Interviewer: The target is a bacterial polymerase beta nucleotidyltransferase domain-containing protein: MTMPNMPTLASELVQQIVDLVVQTCDPEKIVLFGSRARGTNKPDSDIDLFVVVKEASEPEWERSRPIDEALWPLRIPVDTQVVVRTPAEIEEWKGASLALETKALREGKVLYERQR

The starting antibody Fv, numbered sequentially along each chain, is: VH: EVQLVQSGAEVKKPGSSVKVSCKASGYTFYTYLISWVRQAPGQGLEWMGVILPSLGNTNYAQKFQGRVTITADESTSTAYMELSSLRSEDTAVYYCARLDYRRGYVLDYWGQGTLVTVSS VL: NFMLTQPHSVSESPGKTVTISCTRSSGSIDSRSLQWYQQRPGSAPTTVIYEGSKRPSGVPDRFSGSIDSSSNSASLTISGLKTEDEADYYCQSPDRDSYVWVFGGGTKLTVL

Modelled complex:
Amino acid sequence: MTMPNMPTLASELVQQIVDLVVQTCDPEKIVLFGSRARGTNKPDSDIDLFVVVKEASEPEWERSRPIDEALWPLRIPVDTQVVVRTPAEIEEWKGASLALETKALREGKVLYERQR
Amino acid sequence: EVQLVQSGAEVKKPGSSVKVSCKASGYTFYTYLISWVRQAPGQGLEWMGVILPSLGNTNYAQKFQGRVTITADESTSTAYMELSSLRSEDTAVYYCARLDYRRGYVLDYWGQGTLVTVSS
Amino acid sequence: NFMLTQPHSVSESPGKTVTISCTRSSGSIDSRSLQWYQQRPGSAPTTVIYEGSKRPSGVPDRFSGSIDSSSNSASLTISGLKTEDEADYYCQSPDRDSYVWVFGGGTKLTVL
């Protein structure tokens, strides 16, 4: 299997953070959104990731904490925003505060997707 | 069971470099940070730096910035610490330790230590 | 960054209780990331307390940790003191503002 689109669409740092998310959350899908996905970013722009996981028991604001806490000691020079949702939550909330997340899945750049 | 096994003792001359290895087993190597800590004879513990093996990114104590390089090889589950421009005051036992960011950044498992002696 | 200050040494008889203090010099002490390590002579350190008061599996309950916000300090208490407890003890906490791991200076516990 080749990896044809990952190095050319994301910086080395973005790809490394995607790998950390895969190792931490075992996600179904990771989607880049925000300015980096639109190509309007600067080098120090935030890295915005929308992460789909099969199941989650924690409140949504706590799901990114393991990723944030792993990255903090490394003094990464850009901020990373990780939003973690389940398919049920995406379906349940698609008309409200999840409108951004729904747009991310539709319009963002897929950086990782579990193969079946 | 979690184990960190370090390379053997070294005797070095001033101005040279030393590279200490730390082989991890019994856990998923890339999901934990690895920290390096040293202890000069009769002295306390001194933090040197940290790496996340999955990213390869590091953070070093200011005292060692420019002289220390911490690396990791995921394929062998081994971390390395290299200290250059050695001086007599670098004589110490060097420890690697697993750092668990999920449990308050505790150093929960330590290697056995590697004595590095710097003498002419 | 901050300092963690410990007494240089403490001593006590077997069966008694000893308390080792760890005072943070600036900023508030954070129980969520304060650790205690035991180091016997010739050995690597081992964890006896993490997150201020939690014991790893295998550490006897006669080891306890506490935080006193008013004095900005942590304490390690060892009750029922045994000769095997003779060791150096270090507190440790990360400094989130300067990205370093701070160790206290260490306390030599003598059991006599």
């Amino acid at each position: 299997m080749t990896m044809p689109n990952m190095p050319t669409l994301a910086s080395e740092l973005v790809q490394q953070i995607v790998d950390l998310v895969v190792q931490t959350c075992d996600p179904e899908k990771i989607v880049l959104f925000g300015s980096r996905a639109r190509g309007t970013n600067k080098p120090d722009s935030d890295i915005d990731l929308f992460v789909v996981v099969k199941e989650a028991s924690e409140p949504e604001w706590e799901r990114s904490r393991p990723i944030d806490e792993a990255l903090w000691p490394l003094r990464i020079p850009v901020d990373t925003q990780v939003v973690v949702r389940t398919p049920a939550e995406i379906e349940e909330w698609k008309g409200a505060s999840l409108a951004l997340e729904t747009k991310a899945l539709r319009e963002g750049k897929v950086l990782y997707e579990r193969q079946r | 069971e979690v184990q960190l096994v370090q390379s053997g003792a070294e005797v070095k001359k001033p101005g040279s470099s030393v590279k200490v290895s730390c082989k991890a087993s019994g856990y998923t190597f890339y999901t934990y940070l690895i920290s390096w800590v040293r202890q000069a004879p009769g002295q306390g513990l001194e933090w040197m730096g940290v790496i996340l093996p999955s990213l390869g990114n590091t953070n070093y104590a200011q005292k060692f910035q420019g002289r220390v390089t911490i690396t990791a090889d995921e394929s062998t589950s081994t971390a390395y610490m290299e200290l250059s421009s050695l001086r007599s005051e670098d004589t110490a036992v060097y420890y690697c330790a697993r750092l668990d960011y999920r449990r308050g950044y505790v150093l929960d498992y330590w290697g056995q230590g590697t004595l590095v002696t710097v003498s002419s | 960054n901050f300092m963690l200050t410990q007494p240089h040494s403490v001593s006590e008889s077997p069966g008694k209780t000893v308390t080792i203090s760890c005072t943070r010099s600036s900023g508030s002490i954070d129980s969520r990331s304060l650790q205690w390590y035991q180091q016997r002579p010739g050995s690597a350190p081992t964890t006896v307390i993490y997150e201020g008061s939690k014991r790893p599996s295998g550490v006897p309950d006669r080891f306890s940790g506490s935080i006193d916000s008013s004095s900005n300090s942590a304490s390690l208490t060892i009750s029922g003191l045994k000769t095997e407890d003779e060791a150096d003890y270090y507190c440790q906490s990360p400094d989130r503002d300067s990205y370093v791991w701070v160790f206290g200076g260490g306390t030599k516990l003598t059991v006599l």

Designer: All structures and outcomes here are computed, and none is confirmed by experiment.

Interviewer: Say whether VH N57→I raises binding.

Designer: It doesn't; predicted binding is flat, so the parent stays. Isoleucine keeps this CDR-H2 position against target L74 but trades target I76 for Q16. Elsewhere, VH L33 gains target P73, while VL R96 loses its salt bridge to target E69. Gains and losses may cancel.

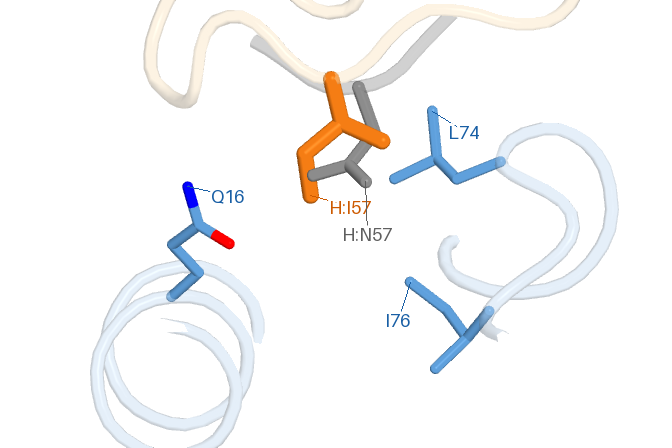
VH N57→I near target Q16, L74 and I76, with the old side chain gray, the new one orange and target residues blue. Only one of the repeated predictions is pictured each time, with dashes for its possible hydrogen bonds; only those that persist from model to model count as bonds in the text.

Interviewer: Does VH L55→H + VL R96→M + VL S98→W hurt binding?

Designer: Yes, predicted binding drops sharply. In the parent, VH L55 lies against target Q16 and forms a backbone hydrogen bond to it, VL R96 engages target E69 and W72, and VL S98 grazes target R75. The variant cannot be placed reliably, so no single substitution can be blamed.

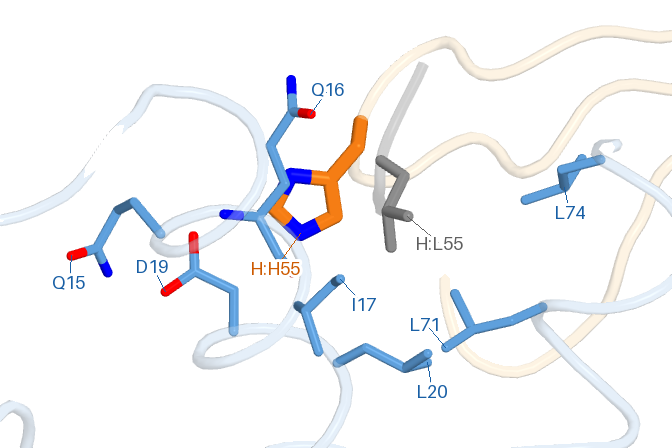
VH L55→H laid onto the parent's pose, with target residues including Q16, D19 and L20.

Interviewer: Is the binder improved by VL R96→D?

Designer: It appears not; modelled binding worsens. The CDR-L3 arginine pairs with target E69 and rests on target W72. Aspartate may repel the glutamate and cover less of the tryptophan, though the variant's pose is too uncertain to show this.

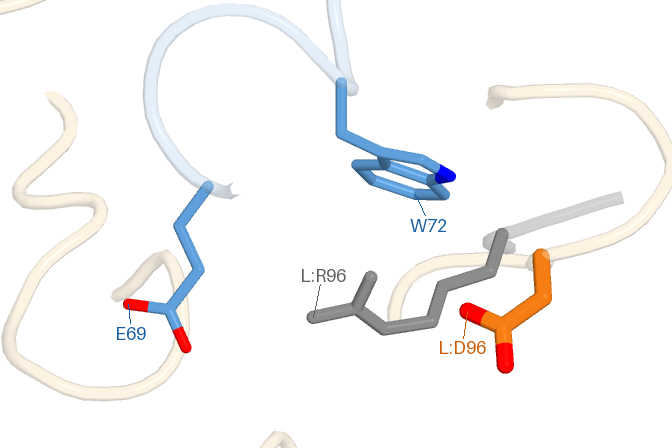
VL R96→D beside target E69 and W72.

Interviewer: Is VH L33→M + VH I51→V + VL P94→L likely to strengthen binding?

Designer: No, it is predicted to weaken it greatly. In the parent, VH L33 sits on target L74, which VH I51 only brushes, and VL P94 meets target W72. Losing the rigid proline could reshape CDR-L3, but the substitutions come together and there is no dependable pose to check.

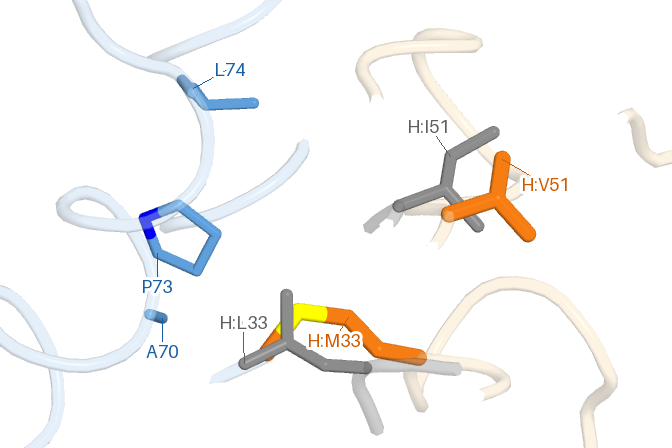
VH L33→M + VH I51→V with target A70, P73 and L74.

Interviewer: VH L52→D + VH N57→D: keep or toss?

Designer: Toss; computed binding worsens. VH L52 rests against target L20 and L74, and VH N57 against target L74 and I76. The new arrangement is unclear, but burying carboxylates against that greasy patch is probably costly.

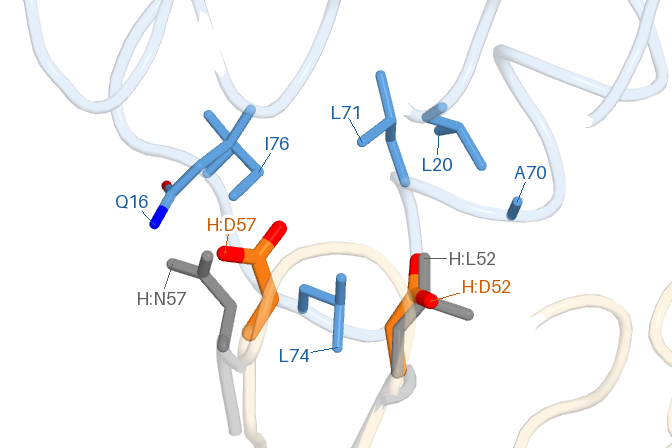
VH L52→D + VH N57→D laid onto the parent's pose, near target L20, L74 and I76.

Interviewer: Say whether VH Y30→T + VH N57→I raises binding.

Designer: It does in the prediction, and this becomes the parent. The CDR-H1 tyrosine leans on target Q23, which threonine hardly reaches. VH I57 offers target L74 and I76 a matching nonpolar surface. Since isoleucine alone is neutral, the threonine seems to matter, by itself or in combination. The gain comes despite losing the salt bridge from VL R96 to target E69.

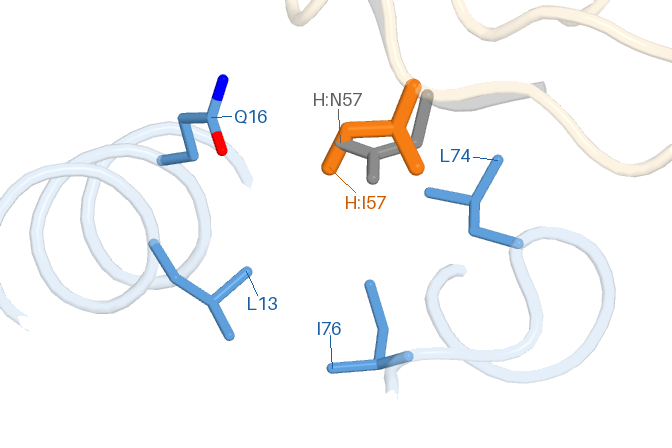
VH N57→I among target L13, Q16, L74 and I76.

Interviewer: Does VH L33→V hurt binding?

Designer: Yes, it is expected to. In this parent, the CDR-H1 leucine contacts target P73. The shorter valine may fail to reach it, although its placement is unresolved.

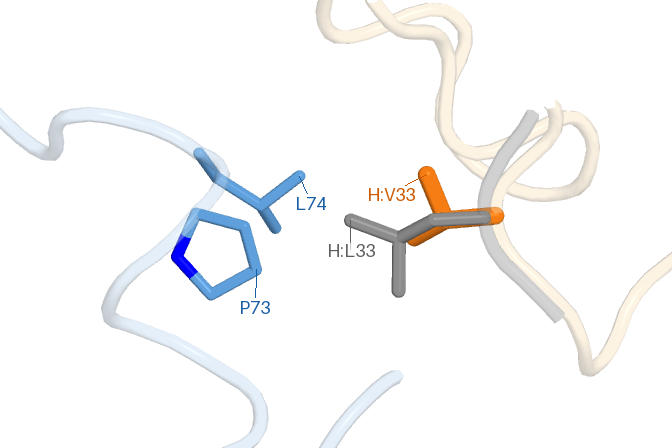
VH L33→V near target P73 and L74.

Interviewer: Is the binder improved by VL D95→W + VL R96→S?

Designer: It appears not; predicted binding is far worse. VL D95 only skims target W72, whereas VL R96 lies against it and adds a backbone hydrogen bond. Extra bulk might disturb the loop, or serine might leave that ring uncovered. Without a reliable pose, both remain guesses.

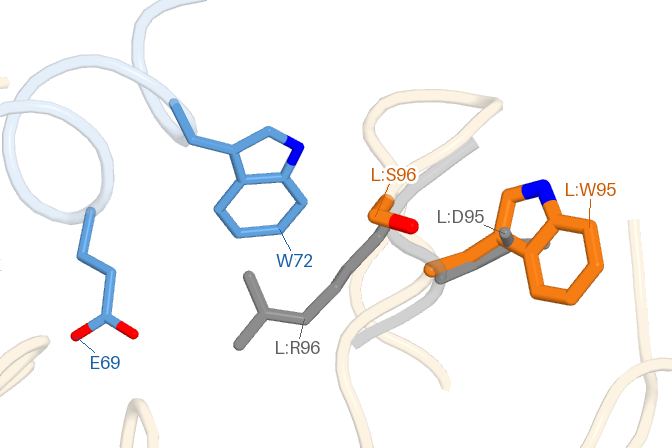
VL D95→W + VL R96→S laid onto the parent's pose, beside target E69 and W72.

Interviewer: Is VH T58→A likely to strengthen binding?

Designer: Yes, the prediction improves, and the alanine is carried forward. Either residue scarcely meets target L74, so direct contact doesn't explain it. Elsewhere, VH V50 gains target P73, and target E69 regains a hydrogen bond from VH Y105 and the salt bridge from VL R96. Perhaps CDR-H2 settles differently.

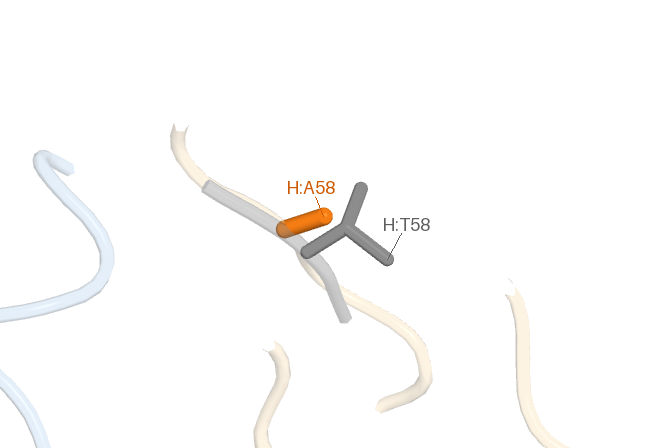
VH T58→A, with no target residue close enough to draw.

Interviewer: VH I57→N: keep or toss?

Designer: Toss; modelled binding falls. Asparagine keeps target L74 but lets go of target I76, and new contacts from VH L33 and L55 don't compensate. Isoleucine seems to suit this hydrophobic patch, but the benefit depends on context, since it makes no difference in the starting design.

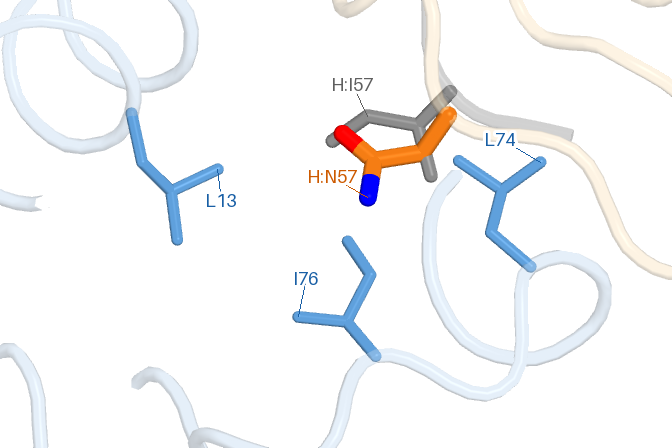
VH I57→N with target L13, L74 and I76.

Interviewer: Say whether VH Y101→R raises binding.

Designer: It doesn't; it lowers predicted binding. Both CDR-H3 residues lie on target E69 and A70, and arginine adds a hydrogen bond to the backbone of target P66. However, VH Y105 loses its packing against target P73, and VH L55 shifts its packing from target Q16 to L20. A flat ring may fit this helical surface better than a long, flexible chain.

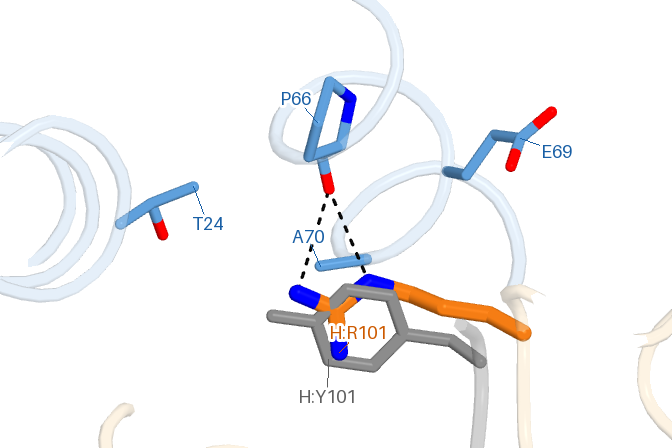
VH Y101→R near target T24, P66, E69 and A70.

Interviewer: Does VH L52→I hurt binding?

Designer: Yes, computed binding suffers. Leucine contacts target L74, while isoleucine also reaches target L20 and P73, and VH T30 and S54 gain hydrogen bonds to target Q23. But VH V50, I57 and N59 lose target P73, I76 and L74, respectively. Branching nearer the backbone may displace those neighbours.

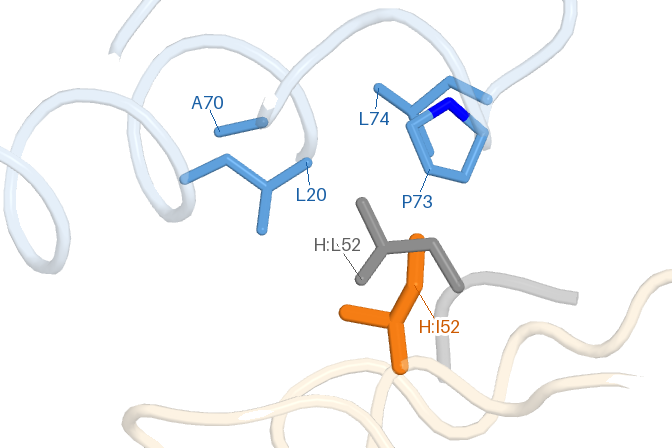
VH L52→I among target L20, A70, P73 and L74.

Interviewer: Is the binder improved by VL W101→F?

Designer: It appears so; predicted binding rises, making this the parent. Both rings sit against target W72 and P73, and VH Y105 loses its contact with target P73, so the contacts don't account for the gain. The smaller ring may simply fit more easily.

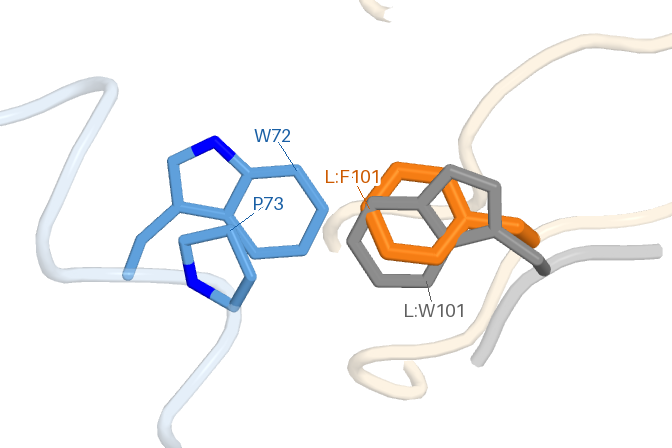
VL W101→F beside target W72 and P73.

Interviewer: Is VH L33→H + VH S54→L + VH Y101→H likely to strengthen binding?

Designer: Yes, that is the prediction, and all three are kept. Where leucine made only glancing contact, VH H33 presses on target A70 and P73 and hydrogen-bonds to the backbone of that alanine. VH L54 covers target L20 and Q23, whereas serine just brushed target Q16. VH H101 retains target E69 and A70 and adds target P66, including a hydrogen bond to its backbone.

Compact polar rings and added hydrophobic cover plausibly outweigh the losses, which include the salt bridge to target E69. No one substitution can take the credit.

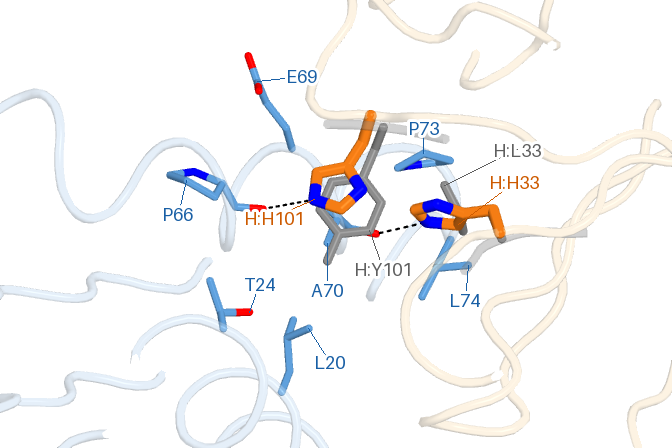
VH L33→H + VH Y101→H with target residues including P66, E69, A70 and P73.

Interviewer: VH L52→I on this parent: keep or toss?

Designer: Toss; predicted binding is now far worse. Leucine still rests on target L74, and the isoleucine variant has no trustworthy pose. With VH H33 and L54 nearby, there may be even less room for a different shape.

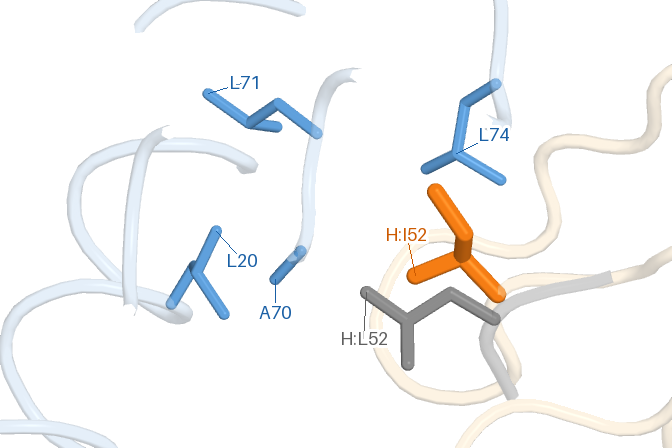
VH L52→I laid onto the parent's pose, near target L20, A70, L71 and L74.

Interviewer: Which design comes out best overall?

Designer: The one carrying VH Y30→T + L33→H + S54→L + N57→I + T58→A + Y101→H, together with VL W101→F. It is predicted to bind far better than the start, with a confidently modelled interface: VH: EVQLVQSGAEVKKPGSSVKVSCKASGYTFTTYHISWVRQAPGQGLEWMGVILPLLGIANYAQKFQGRVTITADESTSTAYMELSSLRSEDTAVYYCARLDHRRGYVLDYWGQGTLVTVSS VL: NFMLTQPHSVSESPGKTVTISCTRSSGSIDSRSLQWYQQRPGSAPTTVIYEGSKRPSGVPDRFSGSIDSSSNSASLTISGLKTEDEADYYCQSPDRDSYVFVFGGGTKLTVL

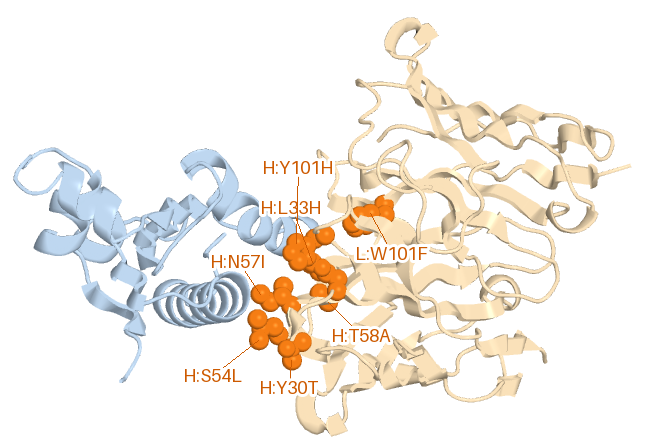
The whole final complex, with the target pale blue, the binder pale orange and side chains that differ from the start as orange spheres.

Interviewer: What does this target want from a binder?

Designer: The predictions favor hydrophobic CDR-H2 side chains over target L20, L74 and I76, supplied by VH L52, L54 and I57, with VH L55 holding target Q16. Around target W72 and P73 they favor rings, namely VH Y105 and VL P94, Y99 and F101. VL R96 also covers that tryptophan, and its salt bridge appears dispensable. In the favored design, compact polar side chains at VH H101, H33 and N59 hydrogen-bond to the target backbone at P66, A70 and P73, respectively, and VH 30 and 58 are small.

The predictions argue against aspartate at VL 96 or at VH 52 and 57 together, isoleucine at VH 52, valine at VH 33 and arginine at VH 101. Bulkier replacements in CDR-L3 also look risky, though they appear only in combinations. An added contact seems worthwhile only if the surrounding fit holds up.